A phenylalanine in a surface loop marked the binding site on the target, a DUF4440 domain-containing protein from Actinomycetes. The starting design, an 80-residue minibinder, met this loop with its strands and laid its helix and C-terminus along the neighbouring surface.

Target sequence: MTNEPPYSTTTLDSDDEEAIRGIVRDVEEGFNRNEPELLGVHLAQDAVVGNALGVWSEGRAAIDEANRVGLAGFLRDATAHYEVSGVAALAPDVAVAQKRAWSTHTAADAGEEPEMIALYVFVRRDGRWWIARRQNTLVAPRA

Starting binder sequence: PSADSEFQFTKEYRIPQRDGSIASIRGEVYRNPDGSVSIVLFITGMPPVDVRFQARDEGRFYEEIKEVFELSVKAARFAL

Here is the predicted structure of the unmutated complex.
Amino acid sequence: MTNEPPYSTTTLDSDDEEAIRGIVRDVEEGFNRNEPELLGVHLAQDAVVGNALGVWSEGRAAIDEANRVGLAGFLRDATAHYEVSGVAALAPDVAVAQKRAWSTHTAADAGEEPEMIALYVFVRRDGRWWIARRQNTLVAPRA
Amino acid sequence: PSADSEFQFTKEYRIPQRDGSIASIRGEVYRNPDGSVSIVLFITGMPPVDVRFQARDEGRFYEEIKEVFELSVKAARFAL
């Protein structure tokens, strides 16, 4: 064992990377189409997600309820465009991804700074990737 | 806030929907005994969230409240 800091990432198979990117696309699509079932389809049973207000929703059931209520009300006509900026394996069955988000496709195409970023943690179980954790962080408007 | 906090006023962020209805996010503003300000956000599907901060300039009190409230609403709308 060396005392040098190691690299944290390991090789991620291209099929696994595509699967993970597909999960984030499903979240984007579920949000934009107001489809709460699609938002939740990849959540692990014990998933935890945190919003940018510092509220954690713990467990798939709590997350599904929050999504259903939000999409029925204050999020109903909201839109988002996501860009996955990195996907990496930390272990054979553990991966992470970074997501940048804008409220419109136009803002993203114009090269504006993202309005929100997120860190996802994924786990693989029986050959399938699941969302274990997601934490959103609001990007402060540039001064 | 606490039982010793003093209610000031309510703010509302109105979100017009495409079908003509209006969704809204409500905030109740309090002054706390320690001099800080609380904006308690009421968002359907979440527990109330106490966004607490120190007002820096009494002359800009209402403006600072508006700024914090609007940022908090933005944070809530990016729930996903």

That phenylalanine, target F74, shared its loop with L75 and the charged R76 and D77. Target A52 and L53 lay against the binder's helix. All structures were predicted, and all effects on binding were computed from them rather than measured. Each variant was built on and compared with the reference, the best design up to that point, and every mutation was in the binder.

## Variant 1: D19N, A76E, L80F

Binder D19 had formed a salt bridge with target R76, A76 had grazed target L53, F74 and L75, and the terminal L80 had rested on target F31 and L39. The model indicated that these mutations greatly weakened the interface. No reliable pose emerged. A lost charge pair, a carboxylate beside nonpolar residues and a bulkier terminus were all possible causes.

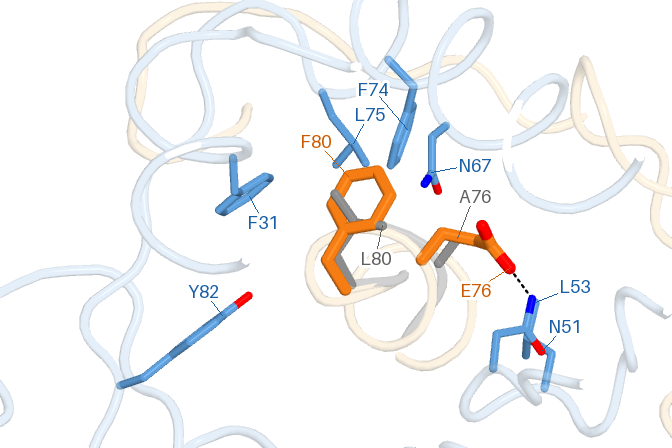
L80F and A76E near target F31, L53, F74 and L75, with old side chains in gray, new ones in orange and target residues in blue. In every panel, a dashed line is a polar contact in that particular model; the description keeps to bonds found in a majority of the models.

## Variant 2: M46E, A75E

Binder M46 had lightly touched target N51 and F74, while A75 had sat against target A52 and L53. According to the prediction, this variant bound far worse than the reference. It could not be placed with confidence, perhaps because burying glutamate against a largely nonpolar surface is costly.

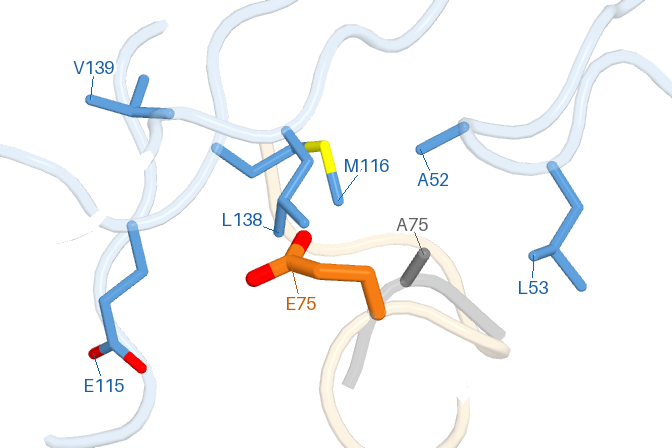
A75E laid onto the reference pose, near target A52, L53 and L138.

## Variant 3: G45F, L80S

Binder G45, in a loop, had just reached target V69, and L80 had contacted target F31 and L39. For predicted binding, the pair was highly detrimental. The pose was uncertain. Phenylalanine may have strained a loop suited to glycine, or serine may have fitted poorly among nonpolar neighbours.

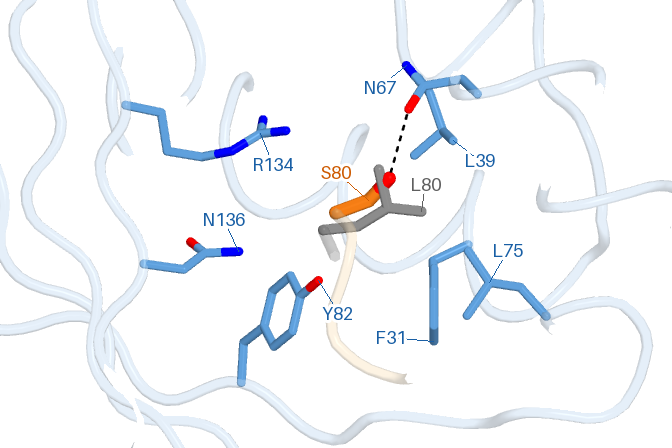
L80S among target F31, L39, L75 and Y82.

## Variant 4: V49M, F78I, L80M

Binder V49 had touched target V55, F78 had nestled among target A101, W102, S103, E115 and M116, and L80 had met target F31 and L39. With these mutations in place, computed binding was weaker than for the reference.

Binder I78 kept only target E115 and M116 and lost a backbone hydrogen bond to target N136. Binder M49 added target L53, and M80 lay against target F31, N67 and L75. Losing the broad aromatic ring plausibly outweighed the new contacts.

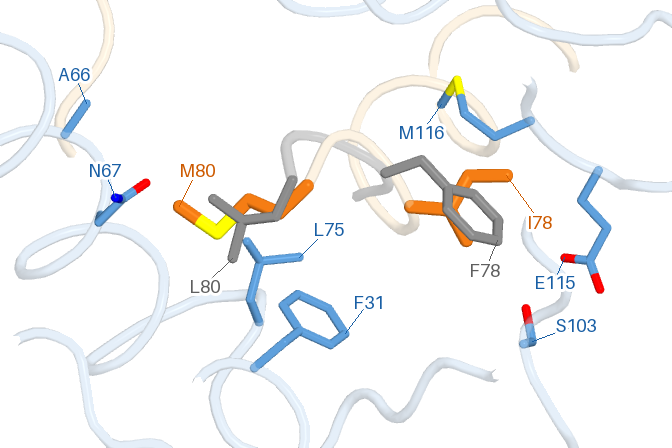
L80M and F78I with target F31, N67, E115 and M116.

## Variant 5: L71I, A75M

On the binder's helix, L71 had leaned on target P141, and A75 on target A52 and L53. The variant was expected to leave the binder less able to bind. No dependable pose was found. Methionine is nonpolar, so any penalty at position 75 more likely came from size than from polarity.

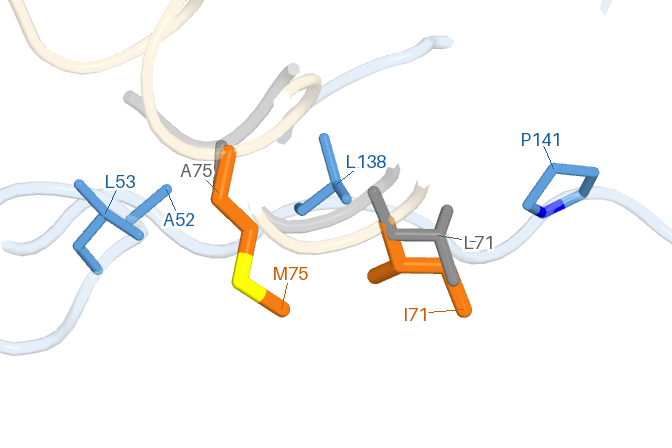
A75M and L71I with target A52, L53, L138 and P141.

## Variant 6: K74F, A75Y

Binder K74 had paired with target E115 and lain along target L138, while A75 had faced target A52 and L53. In the model, the two aromatic residues severely weakened the interface. The binder had no convincing placement. Tyrosine probably overfilled the alanine's space, and phenylalanine could not form the salt bridge.

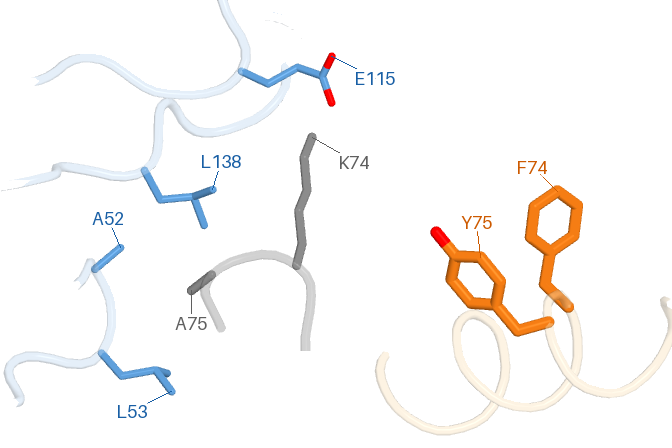
A75Y and K74F laid onto the reference pose, with target A52, L53, E115 and L138.

## Variant 7: R18K, L71T

Binder R18 had contacted target D77, partly through a backbone hydrogen bond, and binder L71 had touched target P141. The variant was predicted to bind much like the reference, which was retained.

Binder K18 still touched target D77 without the hydrogen bond, and T71 only brushed target L138. Gains elsewhere, including a backbone hydrogen bond from binder A79 to target R134, may have offset the losses.

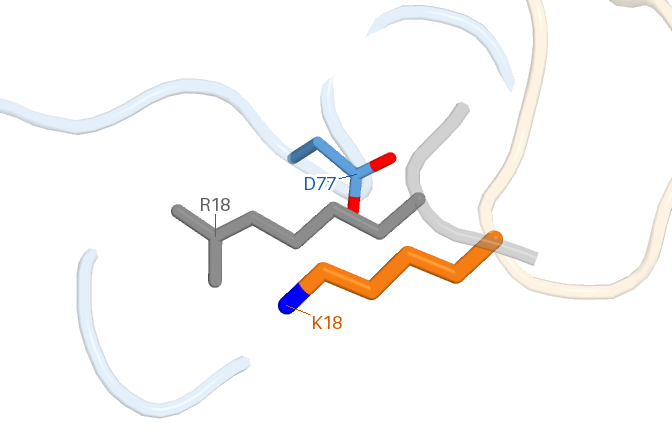
R18K beside target D77.

## Variant 8: L41Q, I43R, K74R

Binder L41 and I43, on one strand, had covered target L53 and F74 respectively, and binder K74 had paired with target E115. For modelled binding, the combination was very harmful. No trustworthy pose resulted. Since K74R preserved the charge, the likelier cause was the replacement of hydrophobic strand residues with polar ones.

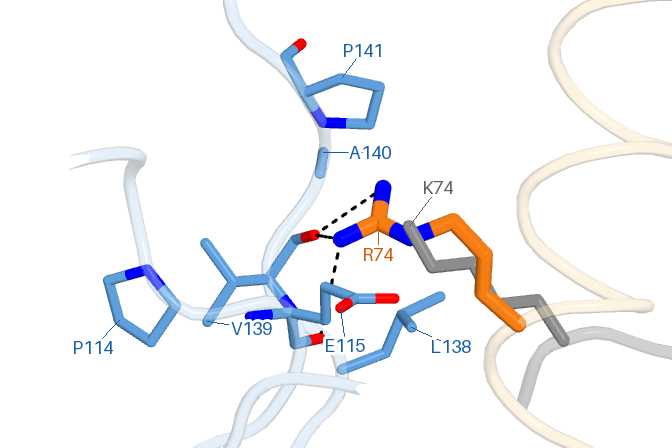
K74R near target E115, L138 and P141.

## Variant 9: Q17L, S72N

Binder Q17 had lain against target R76, and S72 had scarcely reached target L53. With both mutations in place, predicted binding was stronger, and this variant became the reference.

Binder L17 contacted target D77 as well as R76, while N72 settled against target L53. Neither gained a hydrogen bond to the target, so closer packing was the likely benefit, although their contributions could not be separated.

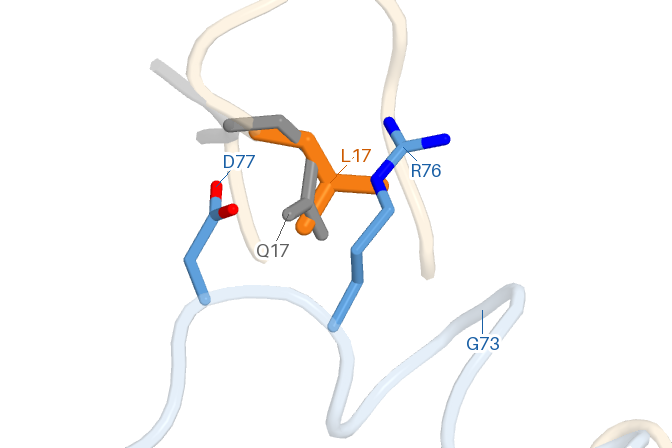
Q17L with target G73, R76 and D77.

## Variant 10: D19G, N72T, R77M

In the new reference, binder D19 paired with target R76, N72 touched target L53, and R77 touched target L75. The variant was predicted to leave the binder far less able to bind. Its pose was unresolved. Removing the salt bridge, loosening a loop with glycine and putting a β-branched residue in the helix could each have contributed.

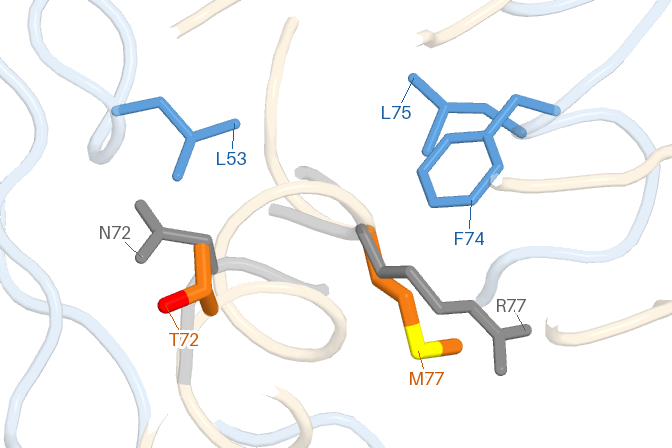
R77M and N72T with target L53, F74 and L75.

## Variant 11: P16T, V49I, L80G

Binder P16 had grazed target D77, V49 had grazed target L53 and V55, and L80 had rested on target N67 and L75. The model suggested that the interface remained about as strong, and the reference stood.

Binder T16 made no consistent contact, while I49 pressed against target L53 and V55. The backbone of binder G80 hydrogen-bonded to target K99 and N136, and binder A79 reached target F31 and Y82. These adjustments apparently compensated for the missing leucine.

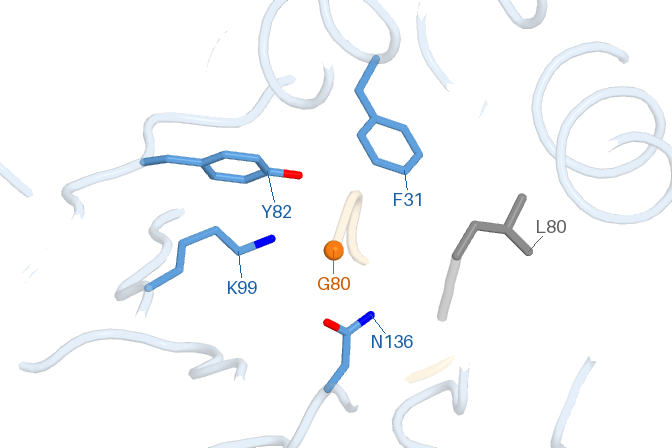
L80G with target F31, Y82, K99 and N136, the old binder laid onto the new pose.

## Variant 12: L41A, A76L

Binder L41 had made marginal contact with target L53, and binder A76 had sat directly against it. According to the prediction, the variant bound far worse than the reference. No reliable placement was obtained. Leucine may have crowded the helix against the target, while alanine may have left a gap in the binder's own core.

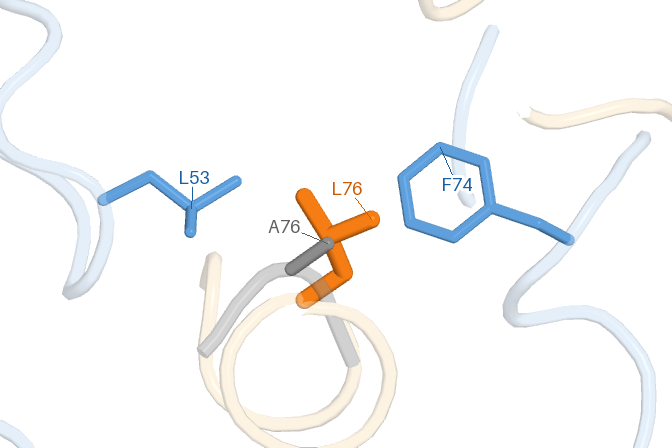
A76L with target L53 and F74.

## Variant 13: T10V, I15K, R77Q

Binder T10 had made no lasting target contact, I15 had touched target F74, and R77 had touched target L75. For predicted binding, the set was beneficial, and all three mutations were carried forward.

Binder K15 still lay against target F74 and also hydrogen-bonded to its backbone, as lysine's long carbon chain and terminal amine allow. Binder Y13 reached the same residue, and binder T44 formed a backbone-to-backbone hydrogen bond with it. Binder V10 stayed off the interface, and Q77 only skimmed target F31 and L75. A fuller grip on the target's loop was the likeliest explanation.

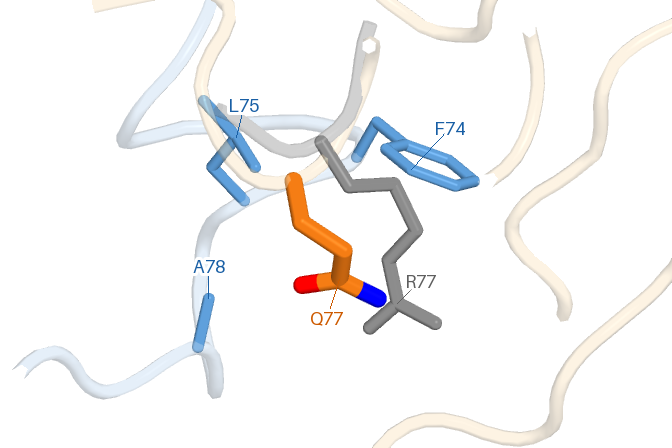
R77Q near target F74, L75 and A78.

## Variant 14: D19Y, K74V

Binder D19 had kept its salt bridge with target R76, and binder K74 had rested on target L138. With these mutations in place, computed binding was weaker than for the reference. Binder V74 still touched target L138, but Y19 found no stable partner, which pointed to the lost salt bridge as the more probable cause.

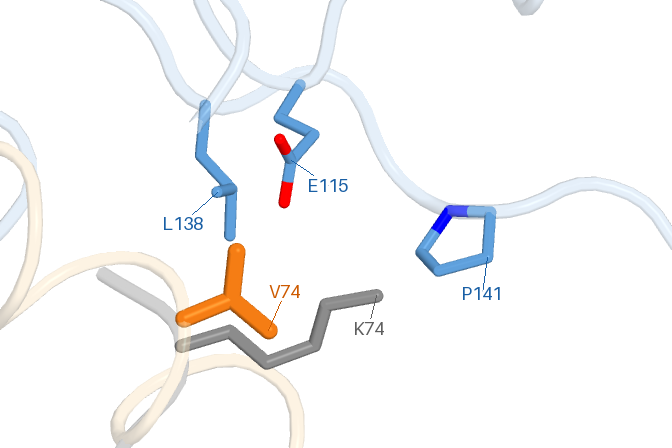
K74V with target E115, L138 and P141.

## Variant 15: K74R, L80F

Binder K74 had touched target L138, and binder L80 had lain among target F31, N67, G70, L71 and L75. The variant was expected to be less able to bind than the reference.

Binder R74 added target E115 and P141 and a hydrogen bond to the backbone of target V139, while F80 reached target L39. Elsewhere, binder T44 and A76 lost their packing with target G73 and F74 respectively. These mixed changes did not clearly explain the result.

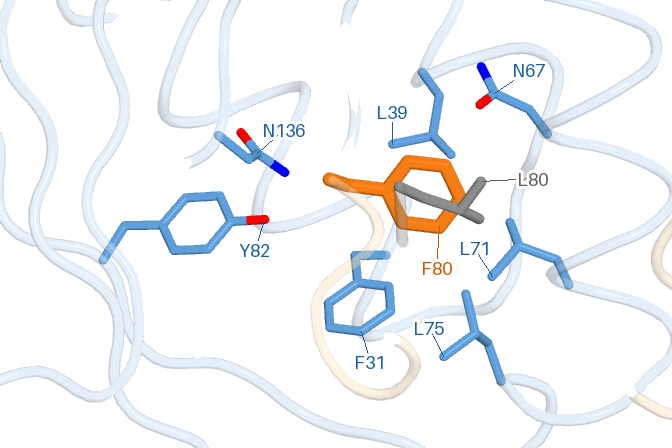
L80F among target F31, L39, N67, L71 and L75.

## Variant 16: L17P, N72S

Binder L17 had contacted target D77, and N72 had contacted target L53. The model indicated a much weaker interface.

The pose shifted, binder P17 lost steady contact, and S72 hardly reached target L53. Binder K15 let go of target F74, and R18 lost its backbone hydrogen bond to target D77. Proline, which restricts the backbone and lacks an amide hydrogen, probably distorted this stretch of the binder.

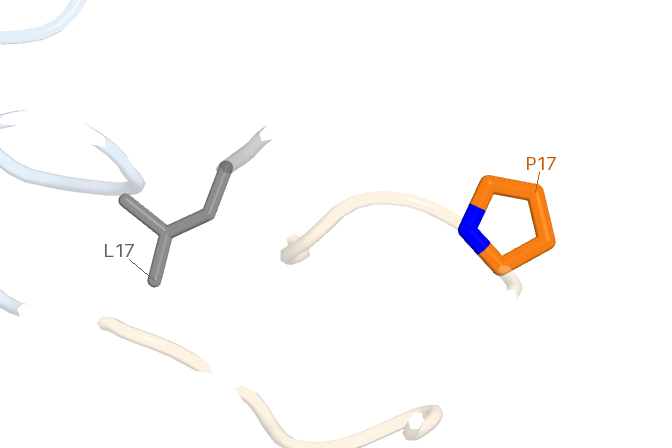
L17P, with the old binder laid onto the new pose and no target residue near enough to draw.

## Variant 17: I43V, A76S

Binder I43 and A76 had both touched target F74. The variant was predicted to bind about as well as the reference and was not carried forward.

In a shifted pose, binder V43 had no steady contact, and T44 lost its hydrogen bond with target F74. Binder S76 met target L53 and made a backbone hydrogen bond to target N51, while binder V73 reached target F74. One set of contacts seemed to have replaced another of similar value.

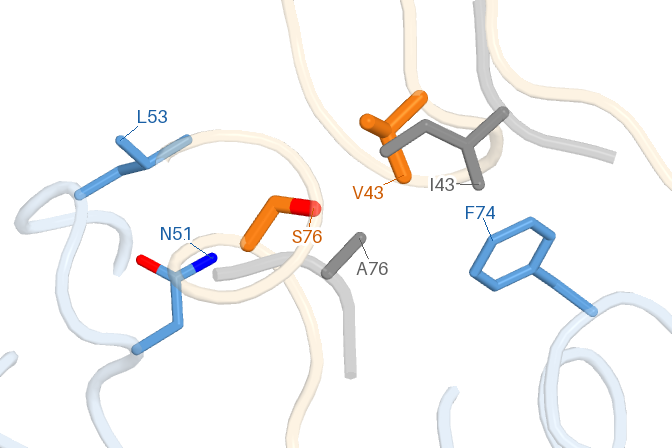
A76S and I43V with target N51, L53 and F74.

## Variant 18: L71K, F78W

Binder L71 had touched target L138 and A140, and F78 had lain among target W102, S103, E115 and M116. For computed binding, the pair was beneficial, and it gave the new reference.

Binder W78 kept the phenylalanine's contacts, added target A80 and A101, and formed a backbone-to-backbone hydrogen bond with target A52. Binder K71 retained target L138, and Q77 gained a hydrogen bond to the backbone of target T79. The larger indole probably filled the pocket better, although F78W was not tested alone.

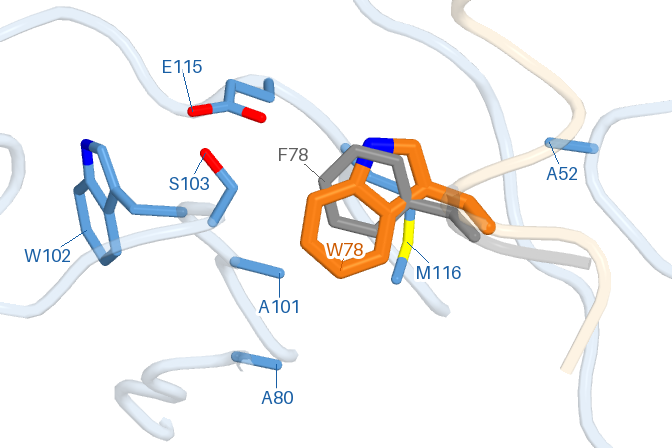
F78W among target A52, A80, A101, W102 and M116.

## Variant 19: L17E, A75V, A79I

Binder L17 had touched target D77, A75 had faced target A52 and L53, and A79 had made a backbone hydrogen bond to target N51. With these mutations in place, predicted binding was far weaker than for the reference. The pose could not be established. Glutamate may have been repelled by target D77, and the branched side chains may not have fitted where alanines had.

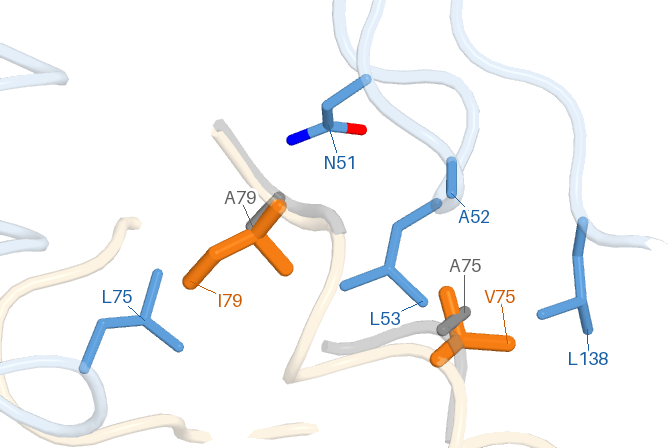
A75V and A79I with target N51, A52 and L53.

## The final design and the target's preferences

Variant 18 was the best design overall, carrying T10V, I15K, Q17L, L71K, S72N, R77Q and F78W. Its interface was modelled with confidence, and it was predicted to bind far better than the starting design.

Final binder sequence: PSADSEFQFVKEYRKPLRDGSIASIRGEVYRNPDGSVSIVLFITGMPPVDVRFQARDEGRFYEEIKEVFEKNVKAAQWAL

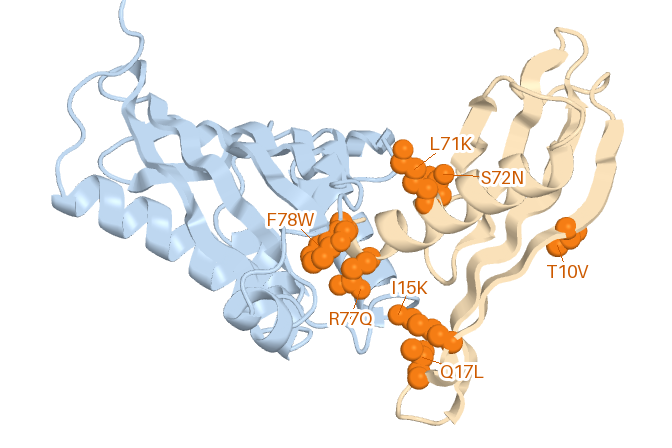
The final complex, with the target in pale blue, the binder in pale orange and side chains that differ from the start as orange spheres.

Because mutations always came in groups, preferences at single positions remained inferences. The predictions favored surrounding target F74 with nonpolar surface from binder Y13, A23, I25, I43 and A76, while binder K15 and T44 hydrogen-bonded to its backbone. Nearby, they favored aspartate at binder position 19 to pair with target R76, and leucine at 17 beside target D77, which paired with binder R18.

Along the binder's helix, they favored a large aromatic residue at 78, preferably tryptophan, for the pocket around target W102 and M116. Against target L53, they favored asparagine at 72 and alanine at 75. Position 76 suited a small residue, alanine or serine, whereas the terminal leucine could give way to glycine alongside other changes.

The changes to avoid, by these predictions, were anything larger than alanine at binder position 75, bulk or charge at 76, phenylalanine at 80, polar residues at 41 and 43, proline at 17 and loss of the acid at 19.